The target was a nucleotidyltransferase from cyanobacteria (Cyanophyceae). Its binding site lay mostly on helices, where charged and polar side chains mixed with leucines.

Target sequence: MSNTIAIHPSIHIDCDRLRKLCQHWQIIELALFGSVLREDFRPDSDIDLLITWDAQSHWTLLDFAQMHEDFALLLDRPVDLVSKRAIESSNNPLRRKEILNTAQLIYQK

The starting binder was an antibody Fv: VH: EVQLVESGGGLVQPGGSLRLSCAASGFNFRYYDMSWVRQAPGKGLEWVATIRRGSSNKYYLDSVKGRFTISRDSSKNTLYLQMNSLRAEDTAVYYCAPHFPDGFDYWGQGTLVTVSS VL: DIQMTQSPSSLSASVGDRVTITCKASQNINSNLAWYQQKPGKAPKTLIYLASILETGVPSRFSGSGSGTDFTLTISSLQPEDFATYFCLQNYQYPYTFGQGTKVEIK

Here is the predicted structure of the unmutated complex.
Amino acid sequence: MSNTIAIHPSIHIDCDRLRKLCQHWQIIELALFGSVLREDFRPDSDIDLLITWDAQSHWTLLDFAQMHEDFALLLDRPVDLVSKRAIESSNNPLRRKEILNTAQLIYQK
Amino acid sequence: EVQLVESGGGLVQPGGSLRLSCAASGFNFRYYDMSWVRQAPGKGLEWVATIRRGSSNKYYLDSVKGRFTISRDSSKNTLYLQMNSLRAEDTAVYYCAPHFPDGFDYWGQGTLVTVSS
Amino acid sequence: DIQMTQSPSSLSASVGDRVTITCKASQNINSNLAWYQQKPGKAPKTLIYLASILETGVPSRFSGSGSGTDFTLTISSLQPEDFATYFCLQNYQYPYTFGQGTKVEIK
């Protein structure tokens, strides 16, 4: 039995698809942030994804290109993939706090 | 409900051509890698070709490269395999098999291709 | 090309037995291995992907383990419906390659 999640009132995705994609790319945590959570989100807006990968994962630039394409296909729109670890170690405390406090979890291993 | 129906098999002489089709329903066709896998009578499974999701890059078993062409028509939700210059060793049941990304659980029923004089 | 070697080629076992099938890759494939079940006259059915993840609807008596080059499919308590041929597949790199198959017969 297949379930969907609503990442926005106009965007629904298959939970099984999301799970298998996260398993493939060794993603342990995936969250939304940015305009998809705000009222200025437009039909052509990118979706910002905050990602934690398994510590053992090692992805090349070609892998990241495929990963980007996979999520864009899943969400039927452009995406930005952002490392949660990079945000946590950012020297911009306002951006770090804004993203981490507002991010909405959609997948956890 | 996911359904996959292969067609286009039959008896053909060596050097002949066939086009296989796989009609898909119950899922978004464009999000999957689509593969052809064949099985000679009484033998094991052999991967033949894949067309990748998104980019639509194509990959082939070496023995069929230059003779077979994998393609898809998203408007018809249909995968194709154009088989030219057929040889006796191409005789097999051909299965349509979507993968996303690590092997999706659907296989068609298969269509038999027999290459014989 | 990556060669996949299954052992044994066939086996006979009784209902209730623990059955183990192995698959060895000729080079490292990480965990990019799947297991399939095929009954006579039927298309294959996916059991396991990424070496160890059970496909939806597959009974929990099936399990997979391993990484790198050595992989195992286990049926913890063989049932009459498990009479079939089992194949492993590496999907680490093209060309994708299957093992030669293991036929499981019930005594």

All structures and effects here were computed, and none was confirmed by experiment. The prefixes H: and L: mark the binder's heavy and light chains, and residues without a prefix belong to the target. Numbering is sequential along each chain.

At the outset, the heavy chain's CDR-H3 loop lay against R17, K20, L21 and H24. CDR-H1 met R17 and L73, CDR-H2 reached Q66, E69, D70 and L73, and the light chain touched R19, K20 and Q23. Each mutant was built on the best design so far and compared with it.

The first mutant combined D to S at position H:33, F to W at position H:100 and I to Y at position L:53. Compared with the starting design, it was predicted to enhance affinity. H:F100 had rested on R17 and L21. The larger tryptophan kept both, reached D70, L73 and L74, and hydrogen-bonded to the R17 backbone, which a phenylalanine ring cannot do. It probably drove the gain, though it was not tested alone: H:33 made no steady contact in either form, and L:53 stayed against Q23. All three mutations were carried forward.

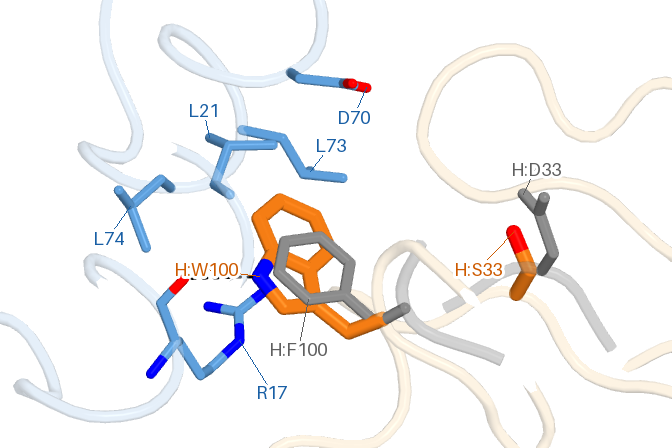
F to W at H:100 and D to S at H:33, with old side chains gray, new ones orange, and target residues R17, L21, D70, L73 and L74 blue. Throughout, dashed lines are the polar contacts of just the one model drawn; only those that persist from model to model count as bonds in the text.

Here is what G to D at position H:54, P to Y at position H:101 and Y to R at position L:53 did: they sharply lowered predicted affinity. H:P101 had nestled against K20, L21 and H24, H:G54 had grazed E69 and L73, and L:Y53 had leaned on Q23. The mutant could not be placed reliably, so losing proline's rigidity or putting an acid near E69 were only possible explanations.

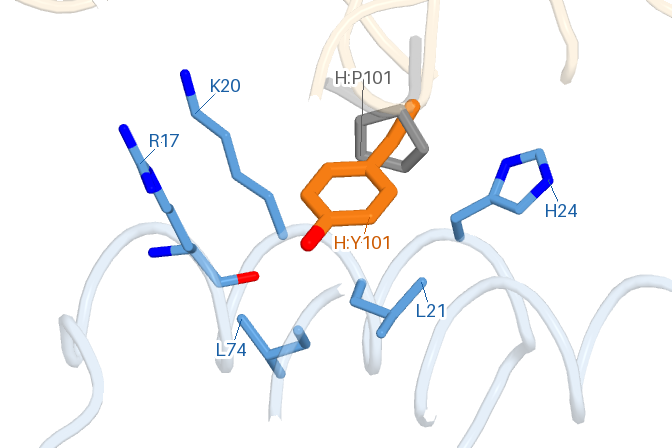
P to Y at H:101, with R17, K20, L21, H24 and L74.

Following Y to T at position H:31 and N to R at position L:32, the binder was expected to bind more tightly. The small threonine still touched L73 and hydrogen-bonded to R17, as the tyrosine had through its backbone. L:N32 had made no lasting contact, whereas the longer arginine lay against H24 and hydrogen-bonded to its side chain and backbone. That added reach plausibly helped, and both mutations were kept.

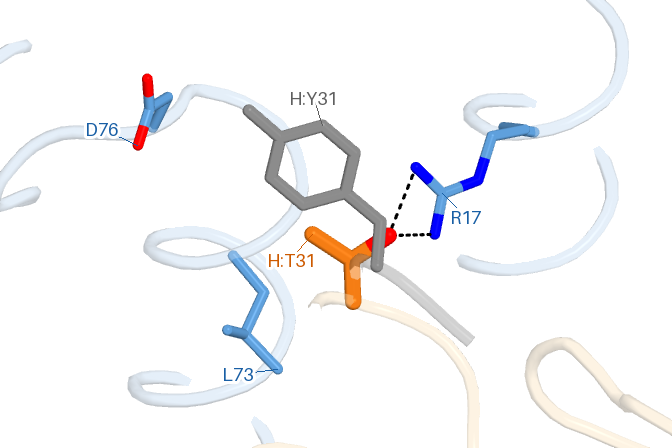
Y to T at H:31, with R17, L73 and D76.

For S to N at position L:31 and S to N at position L:52, the computed verdict was an equivalent binder. Neither position engaged the target steadily before or after, so swapping these small polar residues had little to act on. The serines stayed.

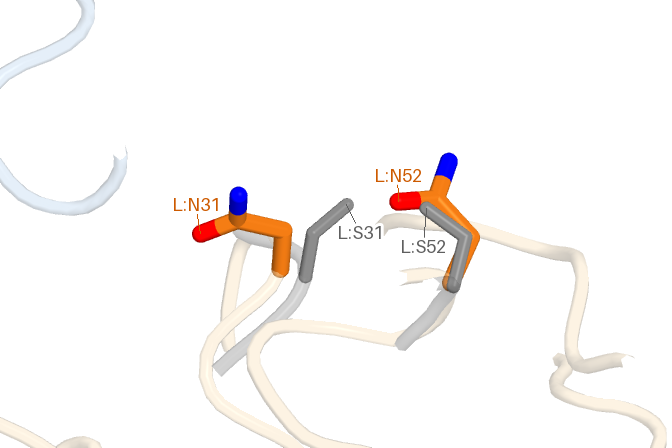
S to N at L:31 and L:52, with no target residue near enough to draw.

The pair D to S at position H:102 and E to L at position L:55 was predicted to reduce affinity greatly. H:D102 had touched and hydrogen-bonded to H24, while L:E55 had formed a salt bridge with K20. No dependable complex emerged, but leucine cannot pair with a lysine's charge, and serine may have been too short for H24.

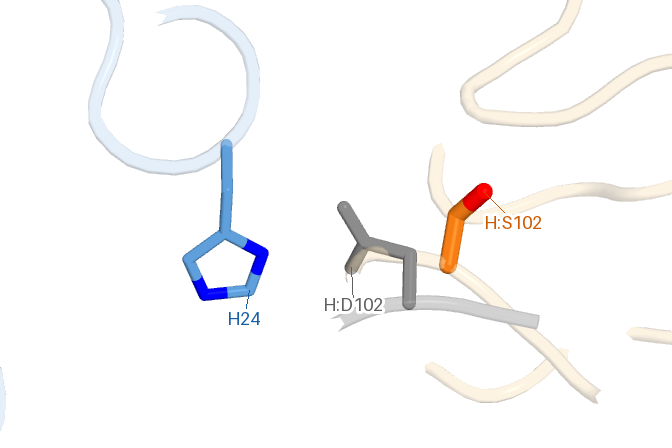
D to S at H:102 beside H24, with the mutant overlaid on the earlier pose.

Together, R to N at position H:30, Y to L at position H:32 and R to I at position H:52 lowered modelled affinity. H:30 traded a salt bridge with D76 for a faint touch on L73, H:32 came away from R17, and H:52 only brushed Q66 instead of hydrogen-bonding to it. H:T31 and H:W100 also lost their packing on L73. The shorter side chains seemed unable to span the same gaps.

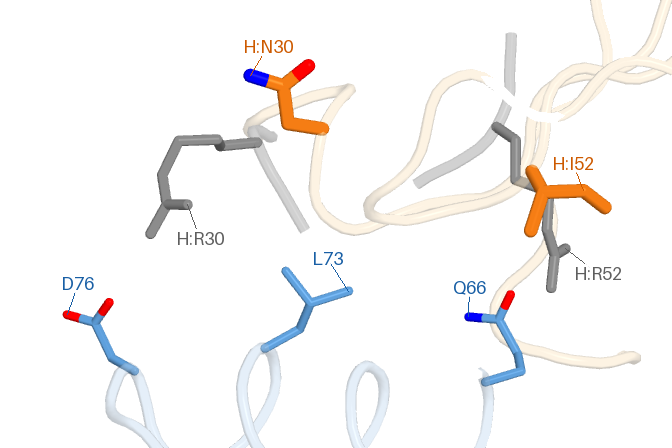
R to N at H:30 and R to I at H:52, with Q66, L73 and D76.

After R to I at position H:53, G to L at position H:54 and S to K at position H:55, the binder was expected to hold less tightly. Isoleucine kept the contact with L73 but could not replace the salt bridge to D70. Leucine settled against E69, while H:55 lost its backbone hydrogen bond to that residue, and the lysine found no partner despite the acids nearby. The new packing apparently did not repay the lost polar bonds.

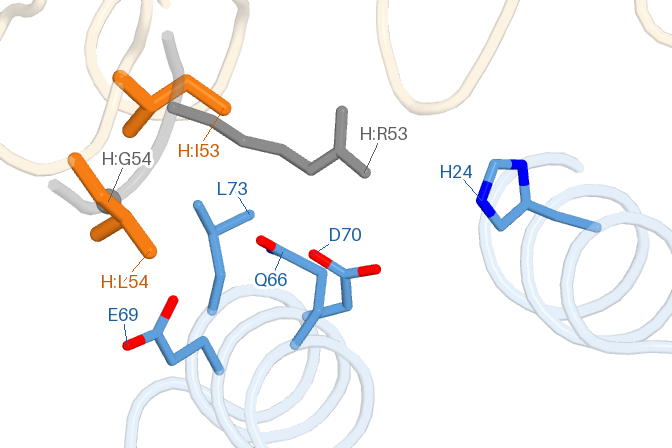
R to I at H:53 and G to L at H:54, with Q66, E69, D70 and L73.

The next mutant carried R to M at position H:52, D to F at position H:102 and D to S at position H:105. Its predicted verdict was a severely impaired binder. The original residues had hydrogen-bonded to Q66, hydrogen-bonded to H24 and paired with the charge of K20, respectively. Removing these polar links together was a likely cause, although the new pose was too uncertain to inspect.

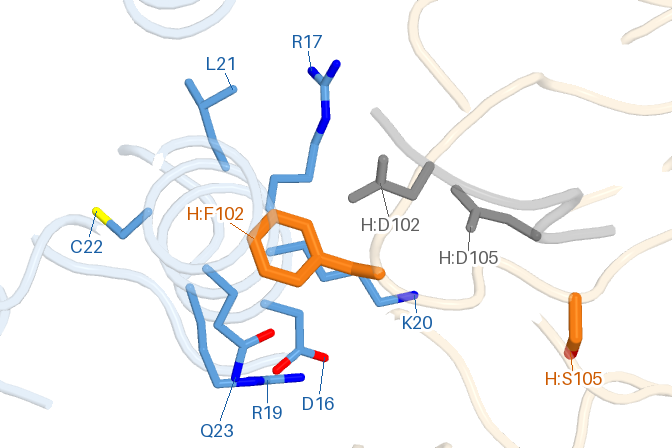
D to F at H:102 and D to S at H:105, overlaid on the earlier pose near R17, K20 and Q23.

Combining R to L at position H:52, R to Y at position L:32 and Y to W at position L:49 was predicted to cut affinity steeply. The arginines had bonded to Q66 and H24, and the framework residue L:Y49 had lain against K20 and Q23, hydrogen-bonding to the latter. The bulky new rings may have fitted poorly, but there was no trustworthy structure to show it.

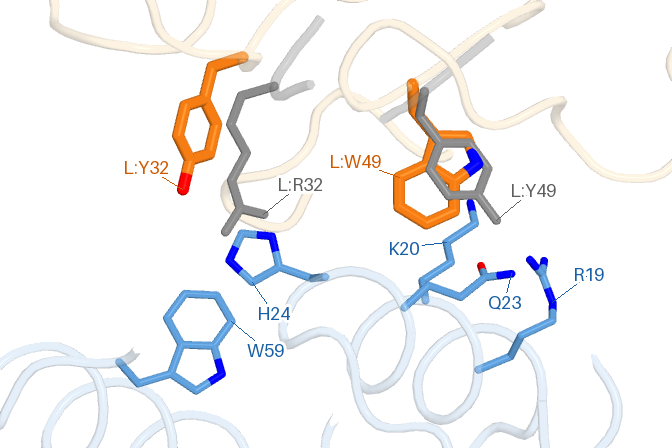
Y to W at L:49 and R to Y at L:32, with R19, K20, Q23, H24 and W59.

The effect of R to F at position H:52 with Y to W at position L:53 was a large drop in computed affinity. Phenylalanine gave up the hydrogen bond to Q66 and only skimmed E69, while tryptophan left Q23 for a glancing contact with K20. The binder shifted on the target, and H:T31 and H:W100 lost their hydrogen bonds to R17. The cost thus appeared to spread well beyond the mutated residues.

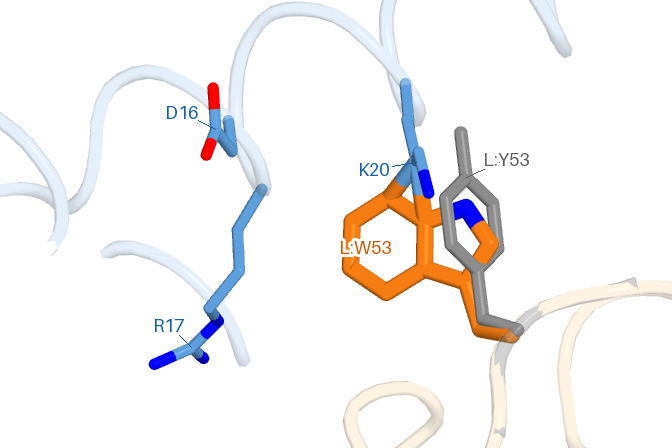
Y to W at L:53 near D16, R17 and K20, with the old binder overlaid on the new pose.

Following R to H at position H:30, W to Y at position H:100 and R to V at position L:32, binding was predicted to be far weaker. Tyrosine retained only R17 and L21, much like the original phenylalanine, which suggested that an aromatic ring alone did not match tryptophan's shape. Histidine failed to sustain the D76 salt bridge, and the short valine lost hold of H24.

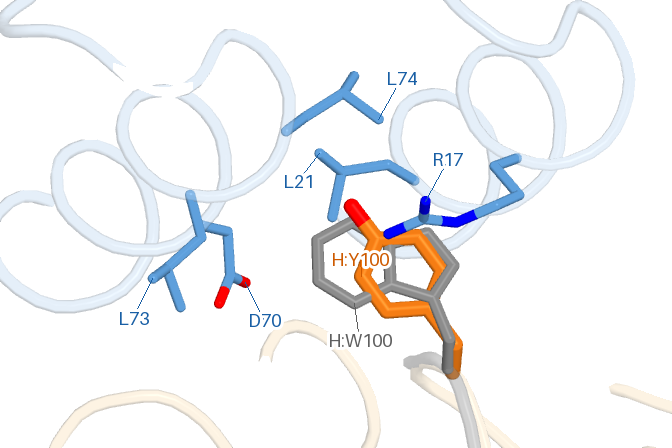
W to Y at H:100, with R17, L21, D70, L73 and L74.

For N to T at position H:28, H to S at position H:99 and G to M at position H:103, the computed verdict was an improved binder. H:28 still only grazed R17, and H:99 remained without a steady partner. Methionine, unlike the glycine, rested against K20, whose long hydrocarbon stem suits a flexible nonpolar neighbour. Meanwhile H:Y32 gained a hydrogen bond to R17, and H:D102 lost its own to H24. Either the new packing or a subtle reshaping of the loop could have helped. All three mutations were carried forward.

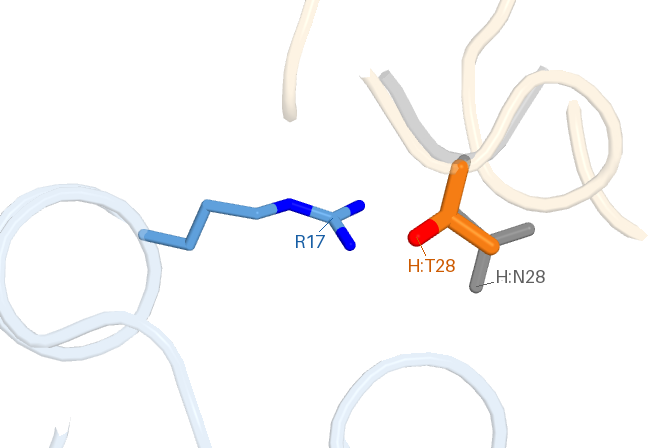
N to T at H:28, beside R17.

Against the best design so far, R to K at position H:30 with R to Q at position H:53 was predicted to reduce affinity. Lysine preserved the positive charge yet lost D76, hinting that arginine's reach or broad charged tip mattered. Glutamine stayed on L73 without the salt bridge to D70. The contacts of H:R52 with Q66 and H:M103 with K20 were also lost.

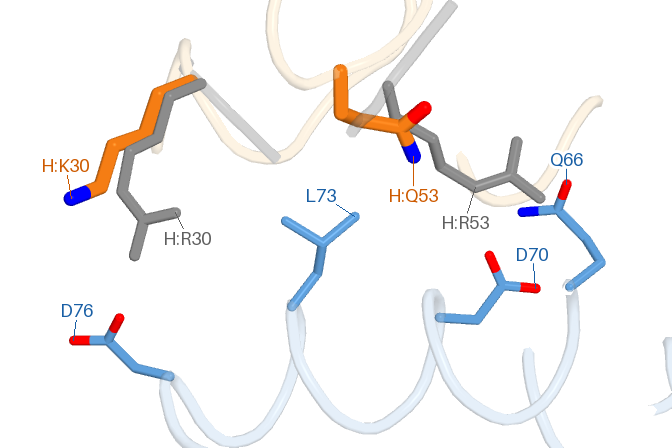
R to Q at H:53 and R to K at H:30, with Q66, D70, L73 and D76.

Here is what Y to F at position H:32, R to S at position L:32 and L to Y at position L:50 did: they greatly lowered predicted affinity. Phenylalanine still lay against R17 but lacked the hydroxyl to bond with it, and serine lost the arginine's grip on H24. L:Y50 kept Q23 and added packing and a hydrogen bond with H24, but this apparently fell short of compensating.

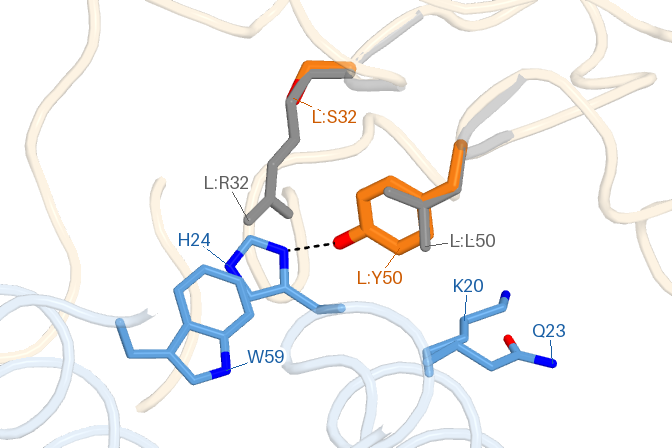
L to Y at L:50 and R to S at L:32, with K20, Q23, H24 and W59.

With T to R at position H:28, G to Q at position H:54 and W to I at position H:100, the binder was expected to bind much less tightly. Isoleucine kept none of the tryptophan's contacts, and glutamine found no steady partner. H:R28 gained a salt bridge with D76, and H:R52 took over D70 from H:R53. These charge pairs seemed a poor substitute for a large ring covering the leucines.

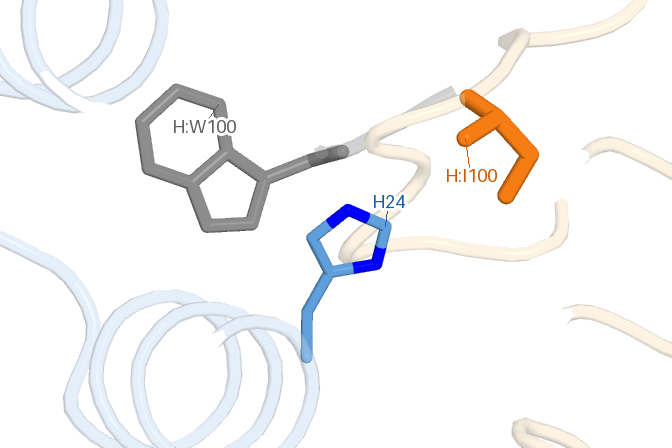
W to I at H:100 near H24, with the old binder overlaid on the new pose.

Another mutant joined T to F at position H:31, R to S at position L:32 and Y to I at position L:53. The predicted verdict was a badly impaired binder. The replaced residues had engaged R17 and L73, H24, and Q23, respectively, and the new arrangement could not be determined with confidence. Lost hydrogen bonds were a possible cause. They did not fully explain the result, however, since the starting design had formed an interface with similar residues at these positions.

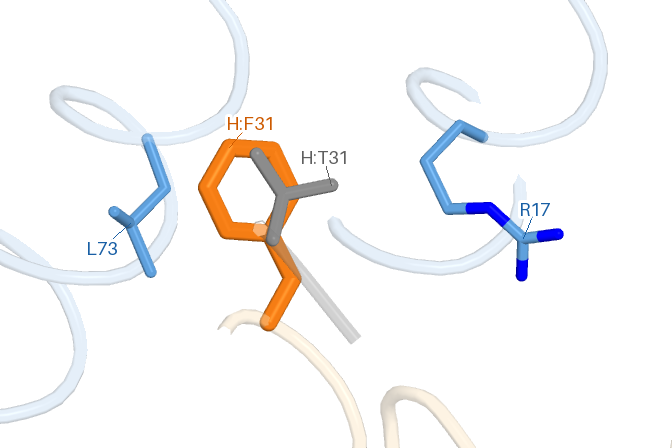
T to F at H:31, with R17 and L73.

The combination of R to N at position H:52, S to V at position H:55 and P to Y at position H:101 was predicted to reduce affinity sharply. The hydrogen bonds to Q66 and E69 disappeared. Tyrosine touched H24 and D70 but abandoned K20 and L21, while H:W100 lost D70 and L:R32 lost its bond to the H24 backbone. A large ring in place of the compact proline may have displaced its neighbours.

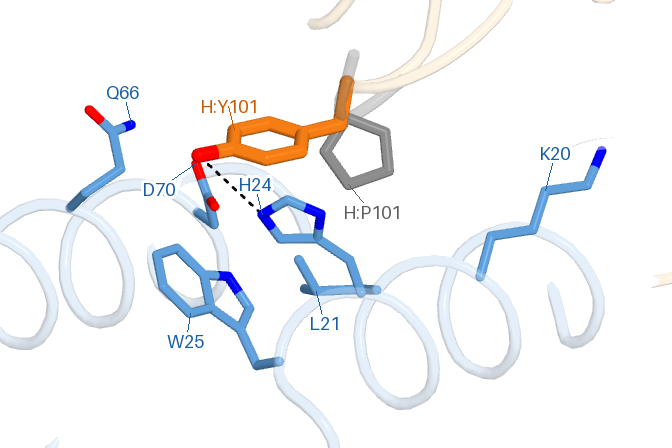
P to Y at H:101, with K20, L21, H24 and D70.

Making R to E at position H:30 and R to Y at position H:53 lowered modelled affinity. Glutamate lost contact with D76, as would be expected of two negative charges. Tyrosine lay against D70 and L73 and hydrogen-bonded to D70, but it could not supply a salt bridge. The hydrogen bonds from H:Y32 to R17 and from H:R52 to Q66 also went.

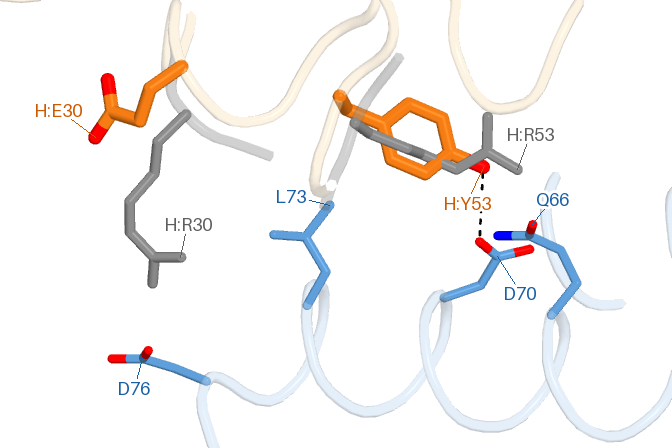
R to Y at H:53 and R to E at H:30, with Q66, D70, L73 and D76.

The best design overall was the twelfth mutant, which had accumulated H:T28, H:T31, H:S33, H:S99, H:W100, H:M103, L:R32 and L:Y53. It was predicted to bind far better than the start, and its interface was modelled with confidence.

Final sequence: VH: EVQLVESGGGLVQPGGSLRLSCAASGFTFRTYSMSWVRQAPGKGLEWVATIRRGSSNKYYLDSVKGRFTISRDSSKNTLYLQMNSLRAEDTAVYYCAPSWPDMFDYWGQGTLVTVSS VL: DIQMTQSPSSLSASVGDRVTITCKASQNINSRLAWYQQKPGKAPKTLIYLASYLETGVPSRFSGSGSGTDFTLTISSLQPEDFATYFCLQNYQYPYTFGQGTKVEIK

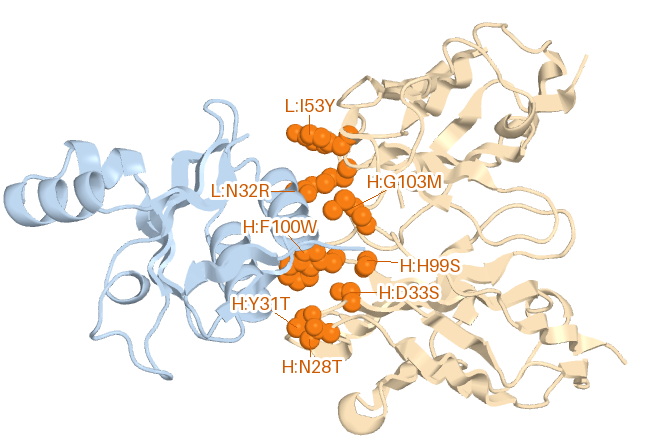
The final complex, with the target pale blue, the binder pale orange and the side chains that differ from the start as orange spheres.

Because every mutant carried several mutations, the preferences at individual positions remained inferences. The predictions favored tryptophan at H:100, covering L21, L73 and L74 and bonding to the R17 backbone, with a compact proline beside it at H:101. Around that core they favored arginines: H:30 for D76, H:53 for D70, H:52 for Q66 and L:32 for H24. K20 was best met by acids at H:105 and L:55 and a nonpolar methionine at H:103, and R17 by hydroxyl-bearing residues at H:31 and H:32. H:S55 on E69, H:D102 on H24, and L:Y49, L:L50 and L:Y53 around Q23 completed the interface. The changes to avoid, according to the predictions, were shrinking H:100, putting a bulky ring at H:101, and replacing the charged residues around the core, even when the substitute offered a new contact.